The starting design is a 90-residue minibinder that lays its second helix across a SWIM-type domain-containing protein from Nitrosopumilus sp.

Target: MGNDVEKIQNLINEKKIKKIIFIPSKNEIWEIKSNRNNNIYLIDLKENFCSCKGYYYNFIKKICYHIQAVSIACKHDRYEIEFLKDTELNNYLDNLMDNLMDSNK

Starting binder: GAEVLVEMDEDYNIFVRVEVKEKDLEKLKEIVIEGADELIKQVPANITALFKYKQFVRLVENAKSIEEIKKIGAPHPPEKAKYRRRYRIN

Backbone model:
């Protein structure tokens, strides 16, 4: 718990948390960049989802420290912002998936 | 033959149930991926659902055996599916 608080503060201070807003839908998702590797994890606050675990972890409704960090960043308005077109969503997710799958090898 | 169920729960997790022995891995992959595609089309624009769908498809594409496909939901099958597609294999 205390170690997670320090990790969360470091992520925010190092600008590792970014909100992505898709246009024109205005759908929002979040990115968090791992301190340990080049992985970028997808966070959906509305669904309590984080891509940091394997597929089978998706069946467990559990809030990880990445979700906590994004939630805190959101409350304190301490994050980077990027806009993407809705038409870029599939490409964005494919690229994110490629990076995530490669790093787990 | 075989009966294949492709299901999606309320959190958009996609899983597979194969009720009868299926021996053709590539045919099973095609049916399962088609089922997942039909399921995701029923979901209003949802980024998490789309991500989980893409993750599921890659798991199926990379599977090297029918047993690996059967395991894509096996440890944690949901109590109740929100969306379902049923296929019969000769």
């Amino acid at each position: 718990m205390g170690n997670d608080v320090e990790k969360i503060q470091n992520l925010i201070n190092e600008k590792k948390i970014k909100k992505i807003i898709f246009i024109p839908s205005k759908n929002e998702i979040w990115e968090i960049k791992s301190n340990r590797n080049n992985n970028i994890y997808l966070i959906d606050l509305k669904e309590n989802f984080c891509s940091c675990k394997g597929y089978y972890y998706n069946f467990i409704k559990k809030i990880c420290y990445h979700i906590q960090a994004v939630s805190i960043a959101c409350k304190h308005d301490r994050y980077e912002i990027e806009f993407l077109k809705d038409t870029e969503l599939n490409n964005y997710l494919d690229n994110l998936m490629d990076n995530l799958m490669d790093s787990n090898k | 033959g075989a009966e294949v169920l492709v299901e999606m729960d309320e959190d958009y997790n996609i899983f597979v149930r194969v009720e009868v022995k299926e021996k053709d891995l590539e045919k099973l992959k095609e049916i399962v991926i088609e089922g997942a595609d039909e399921l995701i089309k029923q979901v209003p624009a949802n980024i998490t659902a789309l991500f989980k769908y893409k993750q599921f498809v890659r798991l199926v594409e990379n599977a090297k055996s029918i047993e690996e496909i059967k395991k894509i939901g096996a440890p944690h099958p949901p109590e109740k599916a929100k969306y379902r597609r049923r296929y019969r294999i000769n």

Along that helix, the binder's Ile47, Leu50 and Phe51 meet hydrophobic target side chains, while its Lys54 and Arg58 form salt bridges with the target's Asp94 and Asp98. The binder's second strand and nearby residues meet a target loop running from Tyr55 to Lys61. All structures and binding effects here are computed, not measured. Each candidate adds substitutions to the reference, the best design so far.

The first candidate combines p.Asn13Val and p.Gln55Phe, replacing binder residues that both hydrogen-bond to the target's Asn58. It scores level with the reference and is not kept. Both bonds disappear, but Val13 meets the target's aromatic loop residues and Phe55 spreads over the target's Tyr55, Tyr56, Met97, Leu100 and Met101. Added nonpolar contact may offset the lost polar bonds.

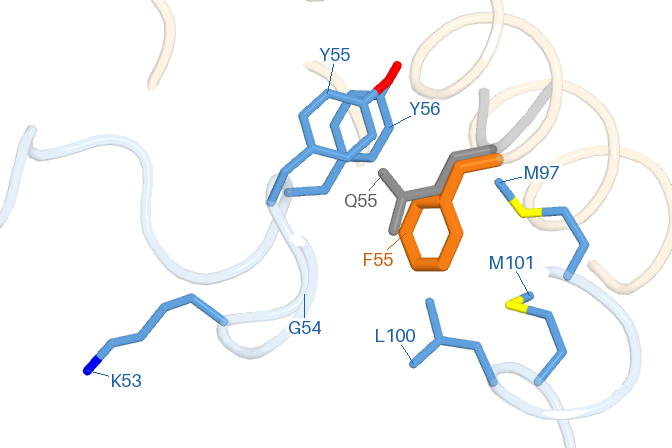
The site of p.Gln55Phe with the target's Tyr55, Tyr56 and Met97, showing the old side chain in gray, the new in orange and target residues in blue. Only one of the repeated predictions is pictured each time, with dashes for its possible hydrogen bonds; a bond that most other predictions lack is treated as absent in the text.

Next come p.Lys52Leu, p.Ile72Met and p.Arg88Ser. The binder's Lys52 lies against the target's Phe49 and Asn58, its Ile72 only grazes the target loop, and its Arg88 has no lasting contact. This set is expected to help, and all three enter the reference. Leu52 keeps the same neighbors without a charge, which plausibly suits an aromatic ring. Met72 rests on the target's Tyr55 and makes a backbone hydrogen bond to it, while Ser88 stays uninvolved. The credit cannot be divided.

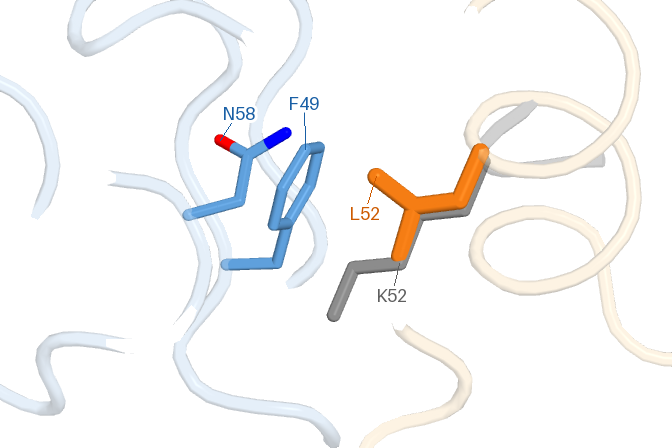
The substitution p.Lys52Leu beside the target's Phe49 and Asn58.

With p.Asn13Tyr and p.Ile47Asp, the binder changes its contact with the target's Asn58 and Phe59 and the side chain nestled among the target's Phe22, Ile29 and Leu89. The calculation strongly disfavors the pair. Tyr13 moves to the target's Tyr56, and Asp47 loses the target's Phe22. A carboxylate among hydrophobic groups is probably costly, since it sheds water without finding a partner.

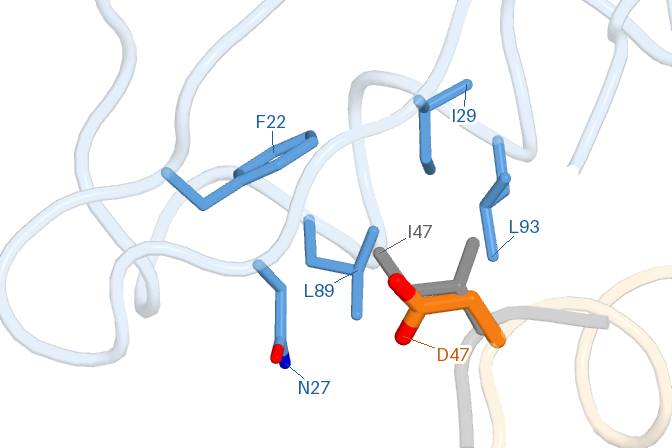
The substitution p.Ile47Asp among the target's Phe22, Ile29 and Leu89.

Another candidate carries p.Asn13Met, p.Lys54Trp and p.Pro75Lys. The binder's Asn13 and Pro75 both touch the target's Phe59, and its Lys54 bonds to the target's Asn90 and Asp94. The result falls far below the reference. Trp54 lies along the target helix and hydrogen-bonds to Asp94 there, but cannot supply a salt bridge. Neither Met13 nor Lys75 holds the target's Phe59, so the cost may come from both regions.

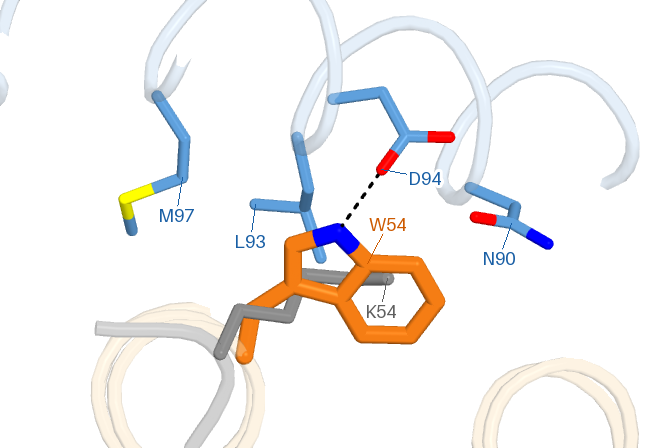
The substitution p.Lys54Trp near the target's Asn90, Leu93, Asp94 and Met97.

The substitutions p.Asp11Ser, p.Ile47Thr and p.Gln55Asn alter a salt bridge to the target's Lys61, the contact with its Phe22 cluster and a hydrogen bond to its Asn58. Together they are expected to hurt. Ser11 loses the bridge, Thr47 gains a hydrogen bond to the target's Asn27 but leaves its Phe22 and Leu89, and Asn55 retains only the target's Met97. These shorter side chains seem to lack the reach.

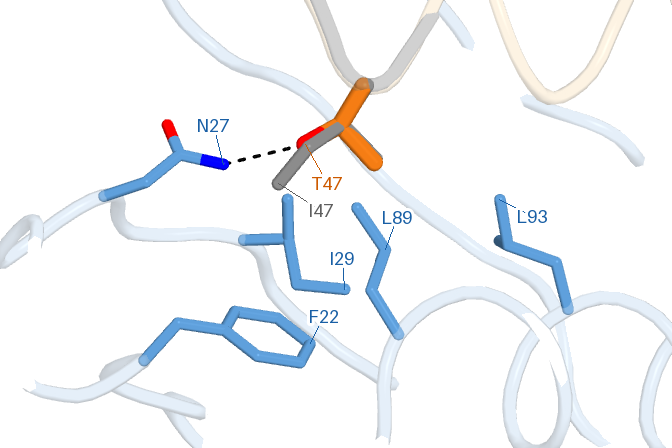
The substitution p.Ile47Thr with the target's Phe22, Asn27, Ile29 and Leu89.

In p.Ile47Tyr, p.Gln55Met and p.Glu68Phe, the same hydrophobic contact and Asn58 bond are changed, along with a binder glutamate that brushes the target's Tyr56. This candidate is heavily disfavored. Tyr47 keeps the old partners and hydrogen-bonds to the target's Asn27, while Phe68 finds no steady partner. Met55 cannot make the glutamine's bond, and the binder's Met72 loses its backbone bond. A weaker hold on the loop may outweigh the gains.

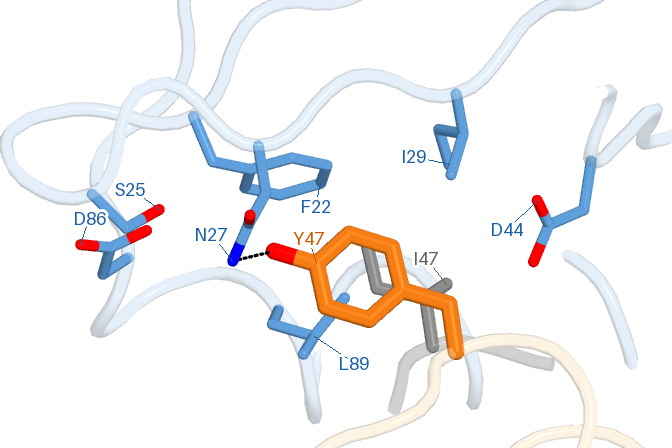
The substitution p.Ile47Tyr near the target's Phe22, Asn27, Ile29 and Leu89.

The pair p.Thr48Gln and p.Gln55Leu replaces binder residues that hydrogen-bond to the target's Asp44 and Asn58, respectively. It scores far below the reference. Gln48 touches only the target's Phe49, and Leu55 turns to the target's Tyr56 and Met97. Both bonds go, as do those from the binder's Ile14 and Asn46, suggesting that the polar contacts support one another.

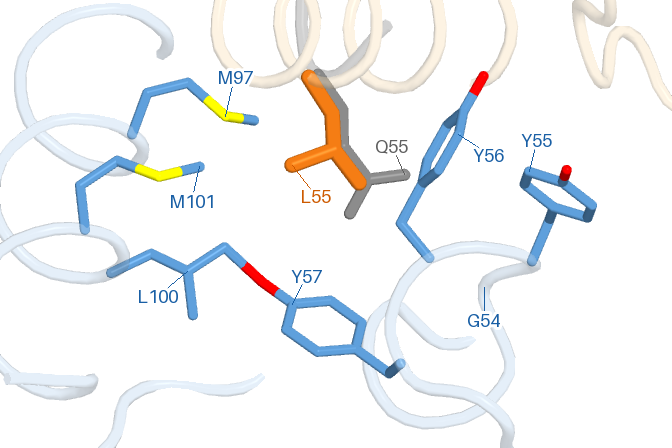
The substitution p.Gln55Leu with the target's Tyr55, Tyr56 and Met97.

Then p.Leu52Asp and p.Lys54Gln change the leucine on the target's Phe49 and the lysine paired with its Asp94. They are expected to hurt greatly. The model cannot place this binder with confidence, so new contacts cannot be read. Adding a negative charge and removing a positive one plausibly suits this partly acidic surface poorly.

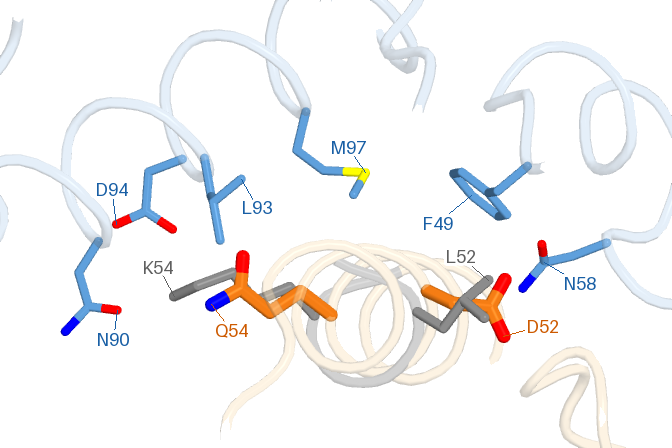
The substitutions p.Leu52Asp and p.Lys54Gln with the target's Phe49, Asn58, Asn90 and Asp94.

A further candidate joins p.Asp11Gln, p.Arg58Lys and p.Met72Trp. The binder's Asp11 pairs with the target's Lys61, its Arg58 with the target's Asp98 and Asp94 backbone, and its Met72 with the target's Tyr55. The calculation disfavors the combination. Lys58 preserves the salt bridge but not the backbone bond, Gln11 loses its partner, and Trp72 hardly reaches the tyrosine. Several small losses probably add up.

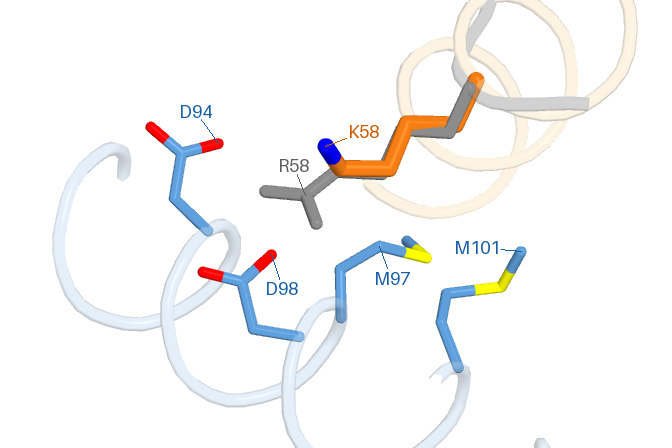
The substitution p.Arg58Lys beside the target's Asp94, Met97, Asp98 and Met101.

With p.Lys54Arg and p.Pro75Ser, the residues exchanged are those facing the target's Asn90 and Asp94 and its Phe59. The predicted effect is neutral, and the reference stays. Arg54 reproduces the lysine's hydrogen bond and salt bridge, and Ser75 still touches the phenylalanine. Either long, positive side chain appears to serve at binder position 54.

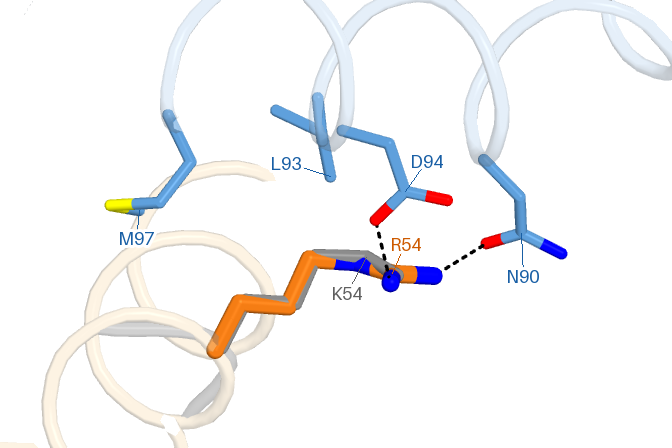
The substitution p.Lys54Arg near the target's Asn90, Leu93 and Asp94.

The next set is p.Phe15Trp, p.Gln55Trp and p.Arg58Gly. The binder's Phe15 skims the target loop, its Gln55 bonds to the target's Asn58, and its Arg58 pairs with the target's Asp98. This scores below the reference. Trp15 reaches the target's Tyr56 and Phe59, and Trp55 covers a broad patch of loop and helix, but both polar links vanish. The extra bulk apparently cannot repay them, and glycine may also loosen the binder's helix.

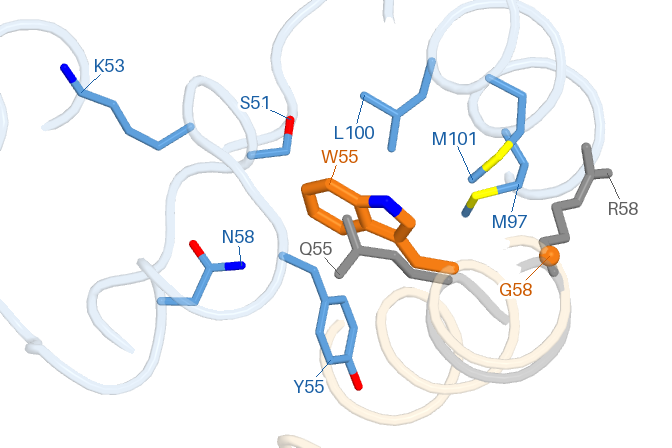
The substitutions p.Gln55Trp and p.Arg58Gly with the target's Tyr55, Asn58, Met97 and Met101.

The substitutions p.Lys21Asp and p.Phe51Tyr change a binder lysine with no steady target contact and a ring surrounded by the target's Leu42, Phe49, Ser51, Leu93, Leu96, Met97 and Leu100. The calculation favors the pair, and both join the reference. Asp21 remains out of contact. Tyr51 keeps the target's Leu42, Phe49, Ser51 and Met97 and shows no new hydrogen bond. Nearby, the binder's Thr48 and Lys54 gain contact with the target's Asp44 and Met97, but the contacts do not clearly explain the improvement.

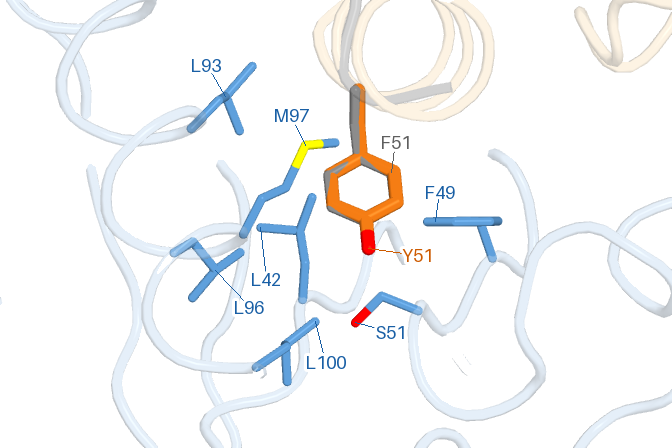
The substitution p.Phe51Tyr among the target's Leu42, Phe49, Ser51, Leu93 and Met97.

Next, p.Asp11Glu lengthens the partner of the target's Lys61, while p.Leu52Lys and p.Met72Ile restore the starting residues against its Phe49 and Tyr55. The set is expected to hurt. Glu11 loses the salt bridge despite keeping the charge, Lys52 misses the target's Asn58, and Ile72 lacks the backbone bond. Geometry seems to matter as well as charge.

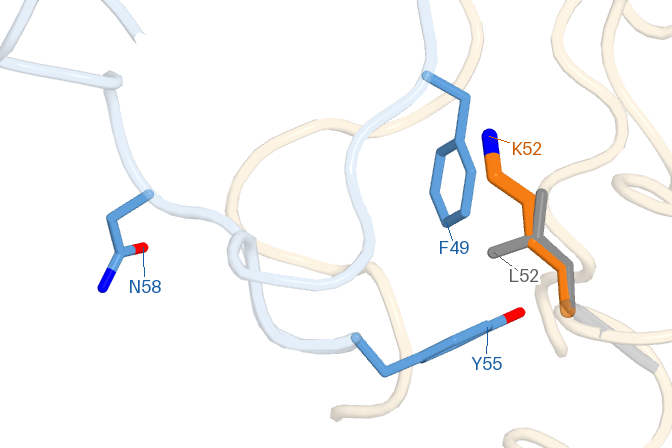
The substitution p.Leu52Lys with the target's Phe49, Tyr55 and Asn58.

In p.Asn13Lys and p.Gln55Asn, two binder residues that contact the target's Asn58 change together. The candidate scores below the reference. Lys13 hydrogen-bonds to the backbone of the target's Tyr55, and Asn55 to the target's Tyr56. Both leave the target's Asn58, as does the binder's Leu52, so the new bonds seem a poor exchange.

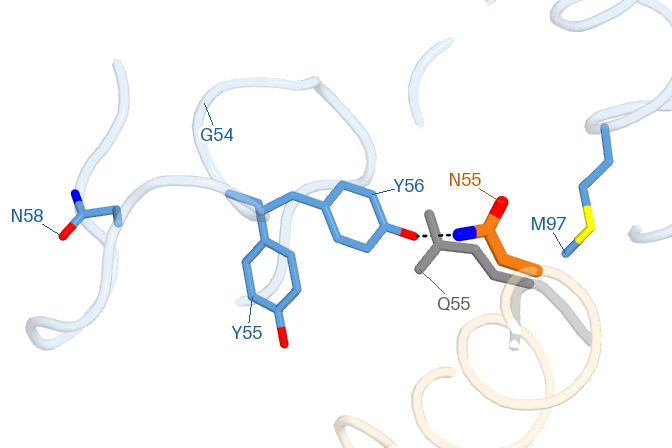
The substitution p.Gln55Asn near the target's Tyr55, Tyr56, Asn58 and Met97.

The trio p.Asp11Val, p.Ile47Leu and p.Gln55Arg revisits the contacts with the target's Lys61, Phe22 cluster and Asn58. It is strongly disfavored by the calculation. Val11 cannot form a salt bridge, Leu47 misses the target's Phe22, and Arg55 leaves the loop, touching the target's Met97 and Leu100. With the backbone bond from the binder's Ile14 also gone, much of the hold on the loop is lost, a likely cause.

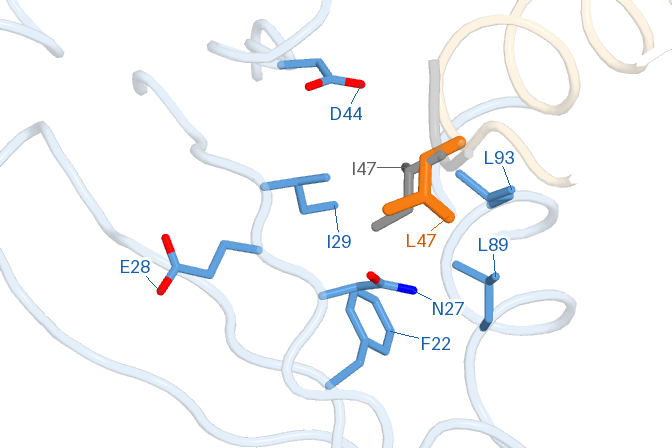
The substitution p.Ile47Leu among the target's Phe22, Ile29 and Leu89.

Another pair, p.Asn13Asp and p.Arg58Leu, replaces the asparagine on the target's Asn58 and Phe59 and the arginine now bridging its Asp94 and Asp98. Predicted binding falls below the reference. Asp13 makes no lasting contact, and Leu58 lies on the target's Met97 and Met101. Hydrophobic contact there probably cannot replace the salt bridges, though the loop also loses bonds.

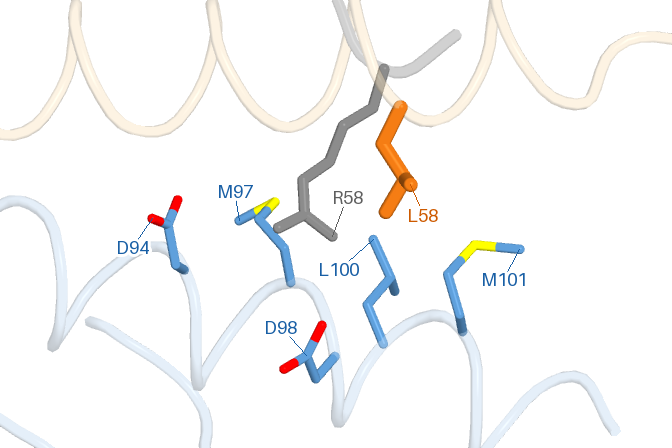
The substitution p.Arg58Leu beside the target's Asp94, Met97, Asp98 and Met101.

With p.Tyr51Phe, p.Leu52Lys and p.Gln55Met, two residues on the target's Phe49 revert and the glutamine bonded to its Asn58 changes. These are expected to hurt. Phe51 has the same partners as the tyrosine, but neither Lys52 nor Met55 engages the target's Asn58. The visible losses point toward the loop, leaving the value of the tyrosine hydroxyl unsettled.

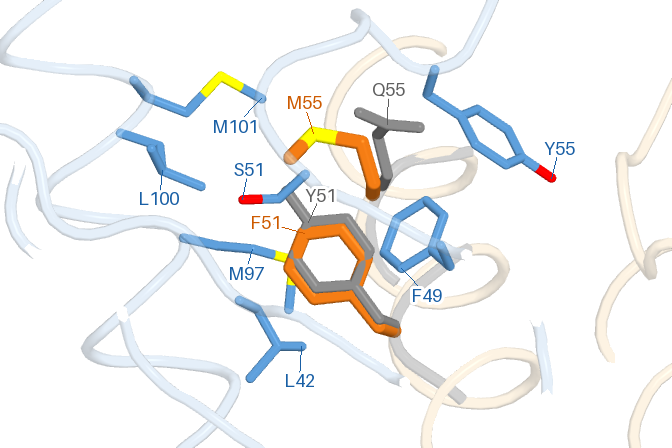
The substitutions p.Tyr51Phe and p.Gln55Met with the target's Leu42, Phe49, Tyr55 and Met97.

Then come p.Ile14Val, p.Leu50Lys and p.Arg58Gln. The binder's Ile14 makes a backbone bond to the target's Tyr55, its Leu50 covers the target's Leu89 and Leu93, and its Arg58 bridges the target's aspartates. The calculation disfavors this set. Val14 keeps the bond, but Lys50 scarcely meets the leucines and Gln58 offers the target's Asp98 only a neutral hydrogen bond. Weaker packing and lost charge pairing likely both contribute.

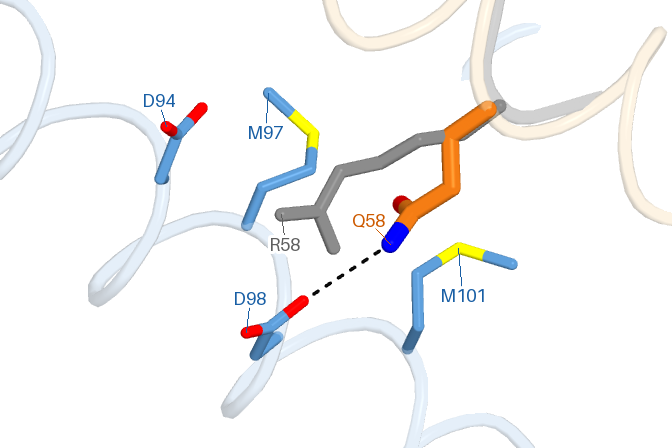
The substitution p.Arg58Gln near the target's Asp94, Met97, Asp98 and Met101.

The combination p.Ile14Leu, p.Ile47Phe and p.Gln55Val alters residues contacting the target's Tyr55, Phe22 cluster and Asn58. It scores far below the reference. Phe47 extends to the target's Asn27 and Glu28, but the binder shifts, and Leu14 and Val55 lack their predecessors' hydrogen bonds. The larger ring may be accommodated at the expense of the fit elsewhere.

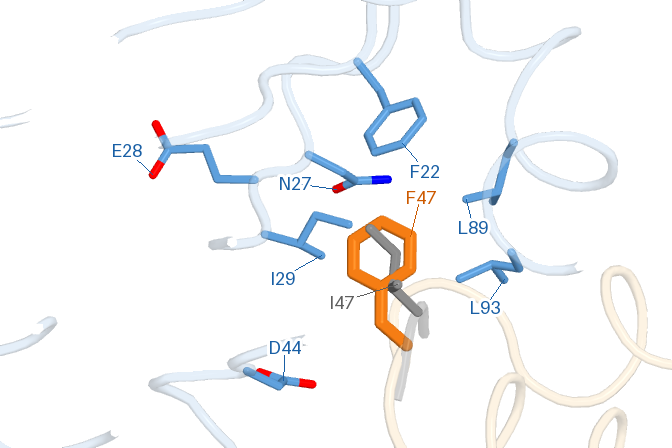
The substitution p.Ile47Phe with the target's Phe22, Asn27, Glu28, Ile29 and Leu89.

The best design overall carries p.Lys21Asp, p.Phe51Tyr, p.Lys52Leu, p.Ile72Met and p.Arg88Ser. It scores above the start, and its interface is predicted with confidence.

Final binder: GAEVLVEMDEDYNIFVRVEVDEKDLEKLKEIVIEGADELIKQVPANITALYLYKQFVRLVENAKSIEEIKKMGAPHPPEKAKYRRRYSIN

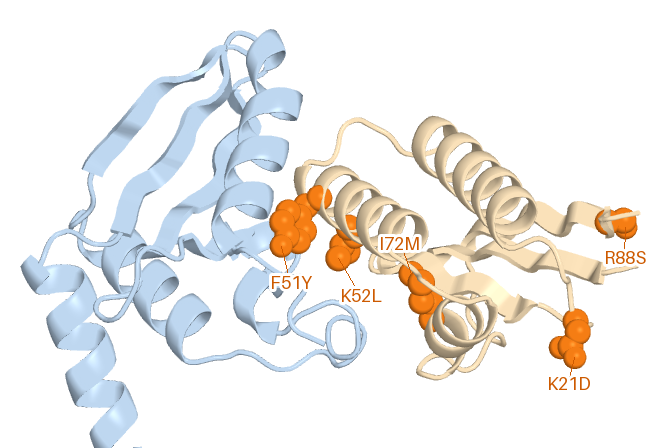
The whole final complex, with the target in pale blue, the binder in pale orange and side chains that differ from the start as orange spheres.

For this target, the predictions favor a binder helix with a hydrophobic center and polar edges, although no substitution is tested alone. The center uses Ile47 against the target's Phe22, Ile29 and Leu89, Leu50 against the target's helical leucines, and an aromatic residue at 51 with Leu52 around the target's Phe49. Every candidate replacing the binder's Ile47 scores lower. At the edges, the calculation favors Thr48 for the target's Asp44, lysine or arginine at 54 for its Asp94, and Arg58 for its Asp94 and Asp98.

The target loop is best served in these models by the binder's Asp11, Asn13, Met72 and the backbone of Ile14, together with Gln55, whose only replacement without a predicted loss is phenylalanine alongside Val13. The predictions argue against putting charges on the hydrophobic patches, removing salt bridges, and adding bulk at the cost of the hydrogen bonds that hold the loop.